# Nanobody changes against translation initiation factor IF-3

The target is translation initiation factor IF-3 from the Parcubacteria group.

Target sequence: MHKRYRINEYIRITPIRVVDENGENLGVIETAEALKTARERGLDLIEISPTANPPVCKIMDFGKFKYEREKGDRERGRGKKKEPELKELRIGFTTGKGDLARTAEKAKEFLERGDKVRISMRLRGREKAHGSLAMEKFKEFLEYIPIVHRLESPPKRFPQGISTVIVKE

Starting nanobody, numbered sequentially: EVQLVESGGGVVQPGRSLRLSCAASGFTLSLRNMHWVRQAPGKGLEWIGNIFKGRPPNYNPSLKSLVTISRDDSTNTLYLQMNSLRAEDTAIYYCARFSPLKRYFDYWGKGTLVTVSS

Computed backbone of the complex, before any changes:
């Protein structure tokens, strides 16, 4: 346990802002009242933001709080610095409107999570002879994505098709 | 060639309703982020709302109770239903297409004039 929290009777400042075990804001109340509420619920009163004005406290089982904080600190330490994943989405030269719409929506979902998305269009057989049209279709798909985004690199033509990487703005 | 053509404007009495249309050509309307915007005489542009694919439309909070945006994918047409019209709703009404890459409206119609007058 790398951080100590004041709990229950060790919280000497009054009044305090209280969030209950369900995440509801109980407002600014007297510490004694908050303690009574925590005890009636079989829970603890935990000072989570002592420097706030007034201090912020949470009603929760301390063992559960400590476990979630330790787990959350490991994940948030990596999560705040969580490296974006690179997701891949593919479209075809002849992909229908419904599939384009679903793929565009999936791109939005990945971008909202902070991931990078590689969009690629595979060209097969005679399609490779239609490079200009393919590039037009590819750029048009990028406009279907329902979130503001930017190209990390311009769309590039490869022997097998067209590709780019997009990120959330 | 991309085109947006608004229609359905005209002179209408206060308290009445009016439905505007925006016929789109050169692109699939249901795959794009489409907006309605208006400009009253001597005023700037006022955003009315937009519609995304199968999602509920979003509206300017000050107009939310007065307007409904819909579309008909089979005719590639966007609609604006306006209710309980007042003199302050007199404006040129535009449909516009938003580009998430360019971050602005890349195509606009020429507009349709709505005049609300006794």
């Amino acid at each position: 346990m790398h951080k100590r929290y004041r709990i229950n009777e060790y919280i000497r400042i009054t009044p305090i802002r209280v969030v209950d075990e369900n995440g509801e804001n109980l407002g600014v109340i007297e510490t004694a009242e908050a303690l009574k509420t925590a005890r009636e619920r079989g829970l603890d009163l935990i000072e989570i933001s002592p420097t706030a004005n007034p201090p912020v406290c949470k009603i929760m089982d301390f063992g559960k709080f400590k476990y979630e904080r330790e787990k959350g600190d490991r994940e948030r330490g990596r999560g705040k610095k969580k490296e974006p994943e690179l997701k891949e989405l593919r479209i075809g030269f002849t992909t229908g409107k419904g599939d384009l719409a679903r793929t565009a929506e999936k791109a939005k979902e990945f971008l909202e999570r902070g991931d990078k998305v590689r969009i690629s269009m595979r060209l097969r057989g005679r399609e490779k002879a239609h490079g200009s049209l393919a590039m037009e279709k590819f750029k048009e798909f990028l406009e279907y994505i329902p979130i503001v985004h930017r190209l990390e690199s311009p769309p590039k033509r490869f022997p097998q098709g067209i590709s780019t990487v997009i990120v959330k703005e | 060639e991309v085109q947006l053509v608004e229609s359905g404007g005209g002179v209408v009495q206060p308290g009445r309703s009016l439905r505007l249309s925006c016929a789109a050509s050169g692109f699939t309307l249901s795959l794009r982020n489409m907006h309605w915007v208006r400009q009253a005489p001597g005023k700037g542009l006022e955003w009315i709302g937009n519609i995304f694919k199968g999602r509920p439309p979003n509206y300017n909070p000050s107009l939310k109770s007065l307007v409904t945006i819909s579309r008909d994918d089979s005719t590639n047409t966007l609609y604006l239903q306006m209710n309980s019209l007042r003199a302050e709703d007199t404006a040129i009404y535009y449909c516009a297409r938003f580009s998430p890459l360019k971050r602005y409206f890349d195509y606009w119609g020429k507009g349709t004039l709505v005049t609300v007058s006794s």

All structures and binding changes here are computational predictions, not measurements.

1. The G54N/Y104R candidate is predicted to associate less readily than the starting design, which remains the incumbent. Neither original residue has a steady target contact, and the candidate cannot be placed reliably, so contacts do not explain the loss.

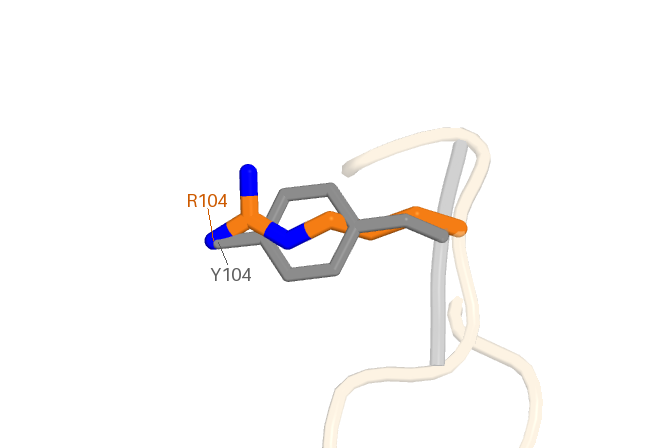
Y104R, with the old side chain gray and the new one orange; target residues, blue in close-ups, are too distant to appear here. Only one of the repeated predictions is pictured each time, with dashes for its possible hydrogen bonds; the text counts only contacts that most of the models share.

2. If we introduce L31R/R55K/L101D, predicted binding is looser. In the incumbent, L31 lies against target K97, A101 and Y144, R55 forms a salt bridge with target E105, and L101 rests on target L142, E143, H149 and L151. The candidate has no dependable pose. Charging two packing leucines may be costly, especially with aspartate near target E143.

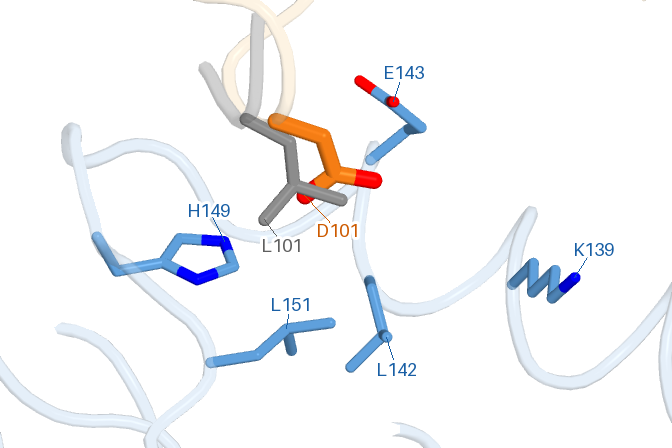
L101D overlaid on the incumbent's pose, beside target L142, E143, H149 and L151.

3. Model output for T28N/L31R/L101F: impaired binding. The changes replace T28, which leans on target K97, along with the same two leucines. The new contacts are uncertain, but arginine's charge or phenylalanine's bulk may suit the leucine sites poorly.

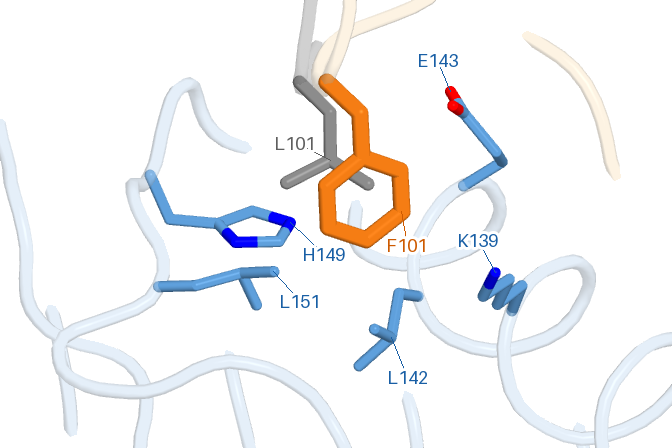
L101F overlaid on the incumbent's pose, beside target L142, E143, H149 and L151.

4. The T28I/G54N candidate is expected to associate less readily than the incumbent. Isoleucine removes a hydroxyl beside target K97, while asparagine replaces a flexible CDR2 glycine. No reliable binding arrangement emerges, leaving the cause open.

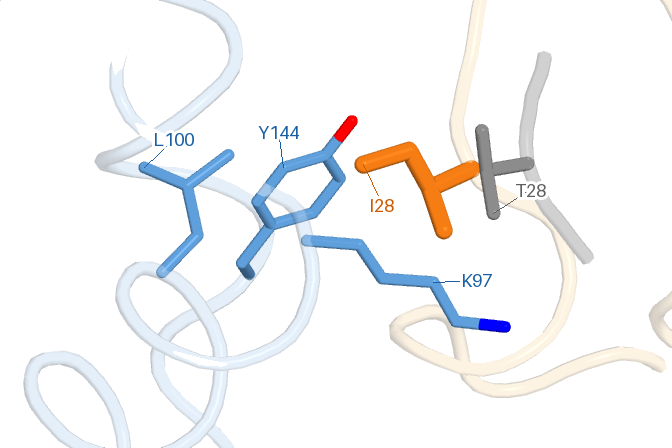
T28I with target K97, L100 and Y144.

5. With L31Y/L101G, we see looser modelled binding. The candidate's placement is unresolved. Glycine removes the side chain that meets target L142 and L151, probably sacrificing hydrophobic packing, while tyrosine needs more room near target A101 and Y144.

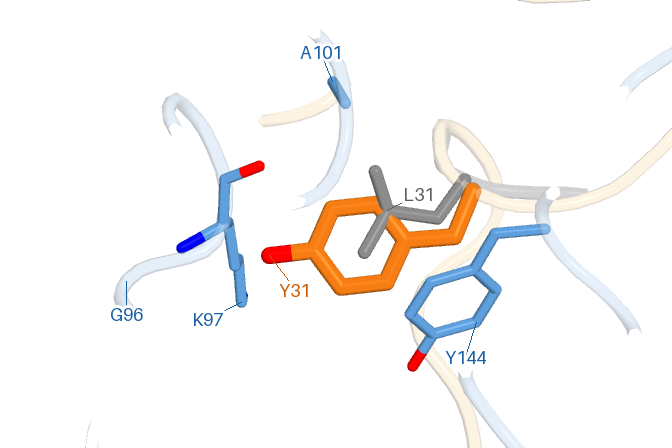
L31Y overlaid on the incumbent's pose, near target K97, A101 and Y144.

6. Model output for T28I/L101I: improved binding, making this the incumbent. I28 keeps the contact with target K97 and adds packing against target Y144, to which its backbone also hydrogen-bonds. I101 keeps leucine's partners. The pose shifts, creating salt bridges from binder R32 to target E140 and from binder K53 to target E105. These gains appear to outweigh the costs: binder L31 leaves target K97, binder F98 leaves target V148, and binder D106 approaches the similarly charged target E143. Neither change can be credited alone.

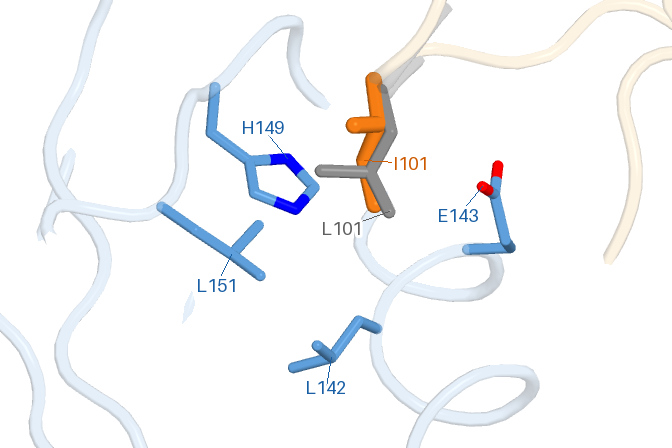
L101I with target L142, E143, H149 and L151.

7. The L31M/P100I/R103N candidate is predicted to associate far less readily than the incumbent. In the incumbent's CDR3, P100 meets target E143, while R103 lies along target V148 and pairs with target E169. The candidate has no trustworthy pose. Neutral asparagine cannot keep that salt bridge, which plausibly contributes to the loss.

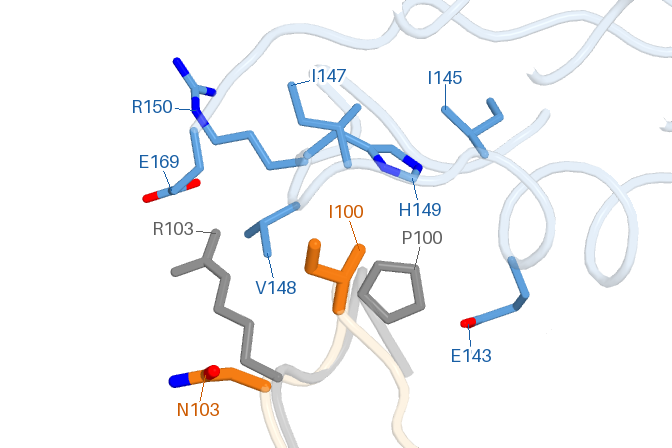
R103N and P100I overlaid on the incumbent's pose, near target E143, V148 and E169.

8. If we introduce R32K/R97K/S99D, computed binding is much looser. Binder R32 normally bridges target E140 and E143, R97 grazes the former, and S99 hydrogen-bonds to the latter. The new geometry is uncertain, but aspartate probably repels this acidic helix, and lysine may span two carboxylates less well than arginine.

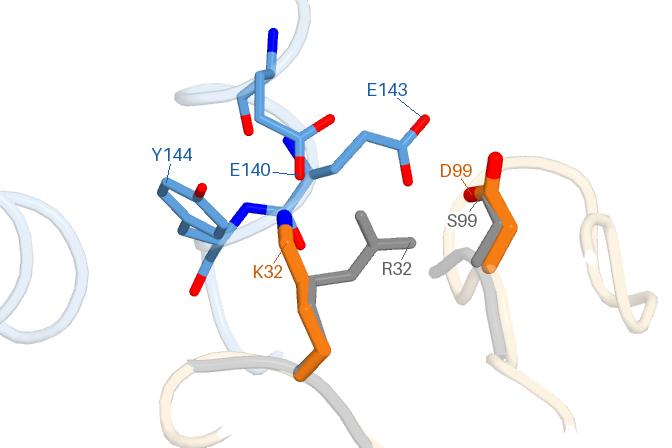
R32K and S99D overlaid on the incumbent's pose, with target E140, E143 and Y144.

9. Model output for R32Y/F52E: severely impaired binding. No convincing complex is predicted. Tyrosine removes the positive charge facing target E140 and E143, and glutamate replaces a ring resting on target P146. Either could explain the loss.

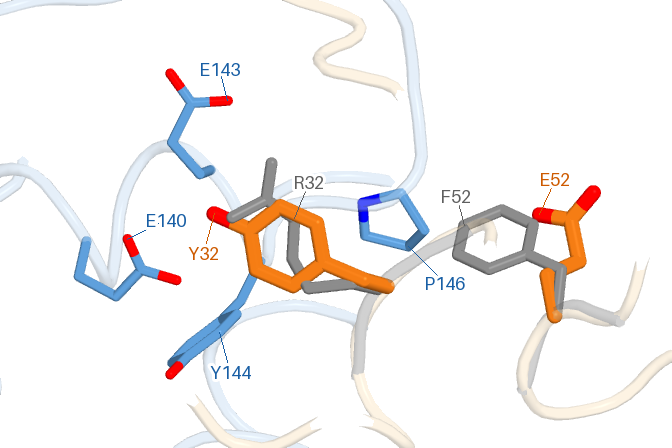
R32Y and F52E overlaid on the incumbent's pose, with target E140, E143, Y144 and P146.

10. The S30T/R32W/R97M candidate is expected to associate far less readily than the incumbent. Binder S30 only brushes target K97, whereas the other changes strip two positive charges from beside target E140. Lost charge pairing is the likelier cause, though the new contacts cannot be assigned.

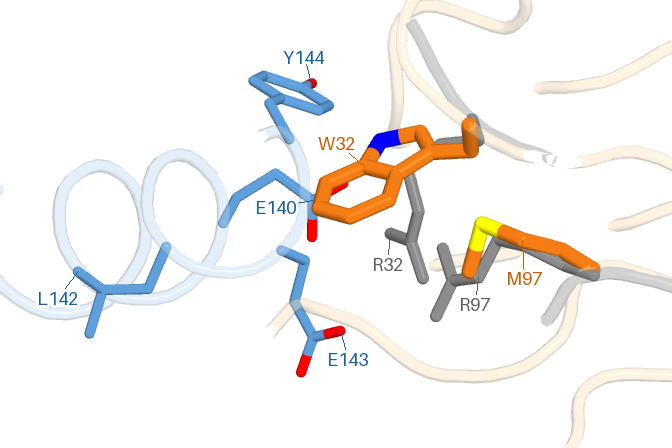
R32W and R97M overlaid on the incumbent's pose, with target E140, E143 and Y144.

11. With F98Y/P100F, we see tighter predicted binding, and both changes are kept. Binder position 98 has no steady contact before or after. Where P100 met target E143, F100 lies against target P146, I147 and V148. Covering this nonpolar loop with an aromatic ring probably helps, although an indirect effect of Y98 remains possible.

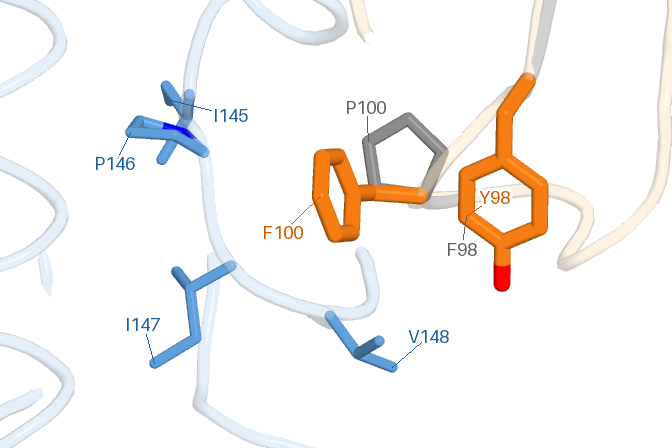
P100F and F98Y near target P146, I147 and V148, with the old binder overlaid on the new pose.

12. Model output for N33F/F52H/K53R: improved binding, giving a new incumbent. F33 gains a faint contact with target P146. H52 only skims target E105 and P146, where F52 packed against the proline. Position 53 trades its target E105 salt bridge and P146 contact for packing on target A101, and binder I101 loses target L151. These contacts do not readily explain the gain.

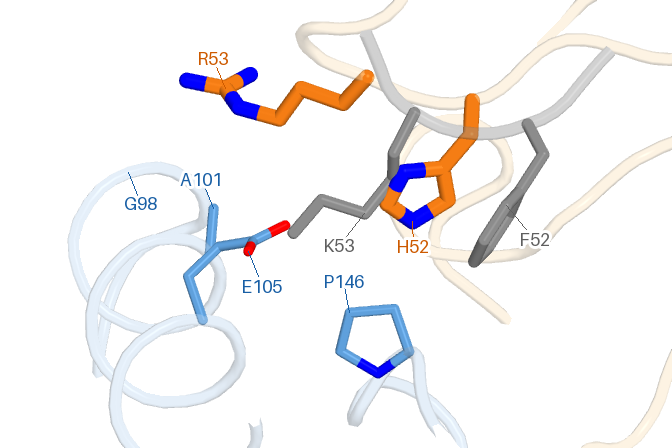
K53R and F52H with target A101, E105 and P146.

13. The G54N/Y104R/F105Y candidate is predicted to associate more readily than the incumbent and replaces it. The pose shifts, and N54 lightly touches target A101 and E105, while binder positions 104 and 105 still lack steady contacts. Since G54N/Y104R loses in candidate 1, the difference may lie in F105Y or in the changes accumulated since, perhaps acting through loop shape.

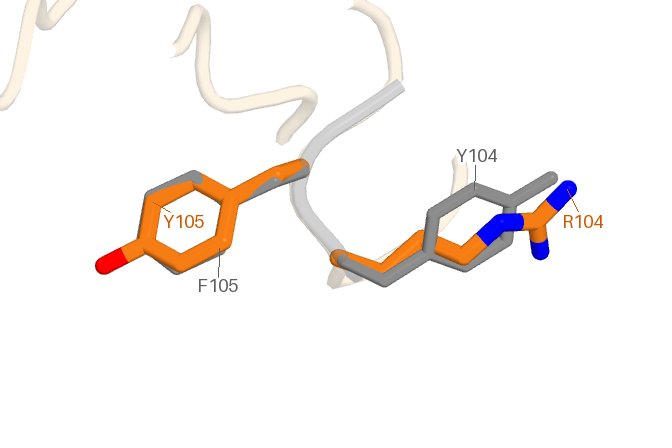
F105Y and Y104R, with no target residue near enough to draw.

14. If we introduce R32K/R55F/R103L, modelled binding is much looser. The nanobody adopts a different pose: K32 has no steady partner, F55 meets target K97 and E140, and L103 lies against target L151, S153 and P154, with a hydrogen bond between its backbone and that of L151. These contacts apparently cannot replace the arginines' salt bridges to target E140, E143, E105 and E169.

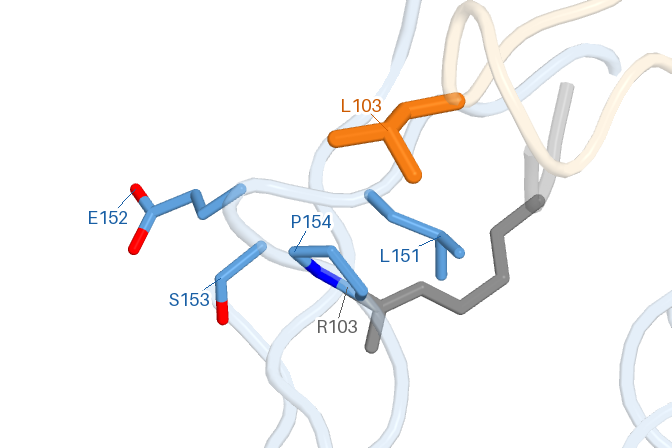
R103L near target L151, S153 and P154, with the old binder overlaid on the new pose.

15. Model output for I28T/R53F: impaired binding. T28 still meets target K97 but loses the packing and hydrogen bond with target Y144, while F53 keeps the contact with target A101. Binder L31 regains target K97, and binder W47 reaches target K36 and R39. The lost Y144 contacts are a plausible cause, consistent with candidate 6, though R53F also removes a charge.

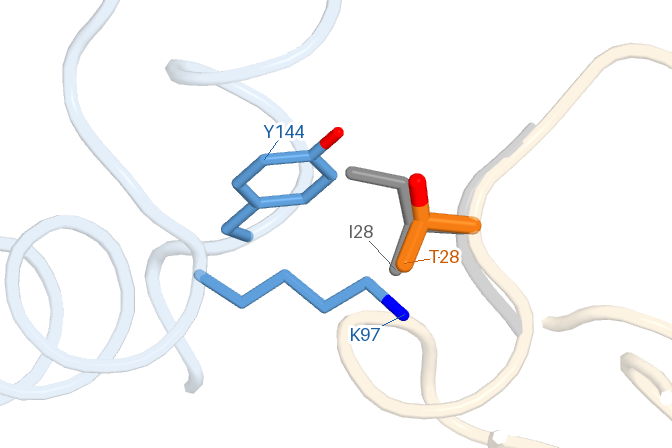
I28T near target K97 and Y144, with the old binder overlaid on the new pose.

16. The H52F/F100P candidate is expected to associate less readily than the incumbent. F52 recovers its packing on target P146, but P100 only grazes target E143, I145, I147, V148 and H149. A shifted pose adds salt bridges from binder D73 to target K97 and from binder R97 to target E140. The loss despite these gains suggests that the ring at binder position 100 matters.

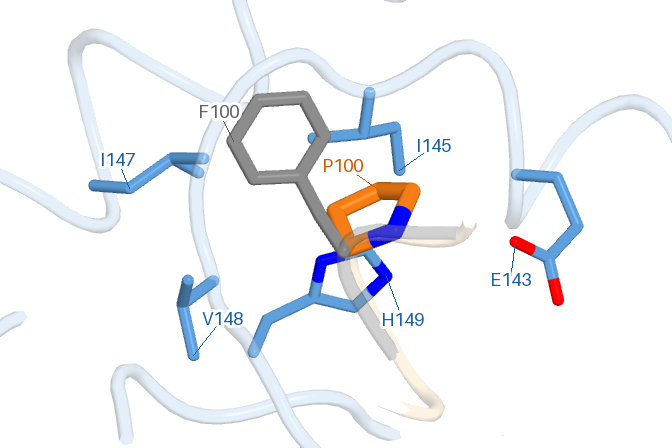
F100P near target E143, I147 and V148, with the old binder overlaid on the new pose.

17. With G26Y/L31Y/H52D, we see much looser predicted binding. Y26 loses glycine's faint contact with target E140, and D52 brushes target P146 but no longer E105. Y31 packs against target K97, L100 and Y144, leaving A101. As the pose shifts, binder I28 loses its hold on target K97 and Y144, although binder S30 now hydrogen-bonds to K97 and binder R53 packs against Y144 and hydrogen-bonds to its backbone. The larger Y31 may displace I28, and D52 may be repelled by target E105.

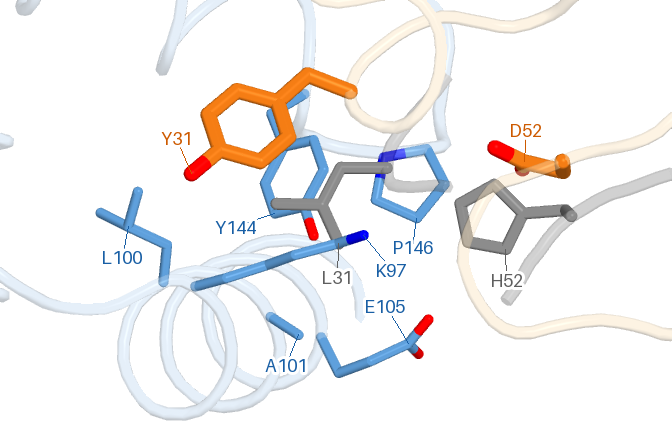
L31Y and H52D with target K97, L100, A101, E105, Y144 and P146.

Candidate 13 is the best design overall, with a confidently modelled interface and far better predicted binding than the start. It carries T28I/N33F/F52H/K53R/G54N/F98Y/P100F/L101I/Y104R/F105Y.

Final sequence: EVQLVESGGGVVQPGRSLRLSCAASGFILSLRFMHWVRQAPGKGLEWIGNIHRNRPPNYNPSLKSLVTISRDDSTNTLYLQMNSLRAEDTAIYYCARYSFIKRRYDYWGKGTLVTVSS

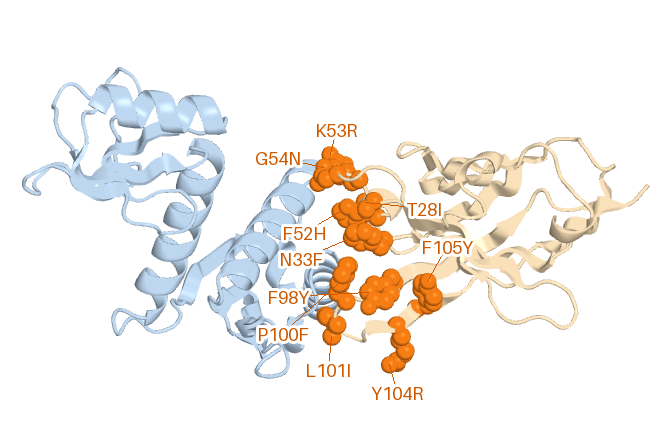
The final complex, with the target pale blue, the binder pale orange and the side chains that differ from the start as orange spheres.

The predictions favor a binder that combines nonpolar packing with positive charges facing the target's glutamates. The packing comes from aliphatic I28 and L31 around target Y144, aromatic F100 on the target's P146–V148 loop, and aliphatic I101 against target L142, E143 and H149. Binder R53 also rests on target A101. For charge pairing, the predictions favor arginine at binder position 32 for target E140 and E143, at 55 for E105, and at 103 for E169, with the small, neutral binder S99 hydrogen-bonding to E143.

The predictions disfavor candidates that replace those three arginines, put acidic residues at binder positions 52, 99 or 101, place arginine or tyrosine at 31, or use glycine or phenylalanine at 101. Because every candidate combines changes, each of these single-position preferences is an inference.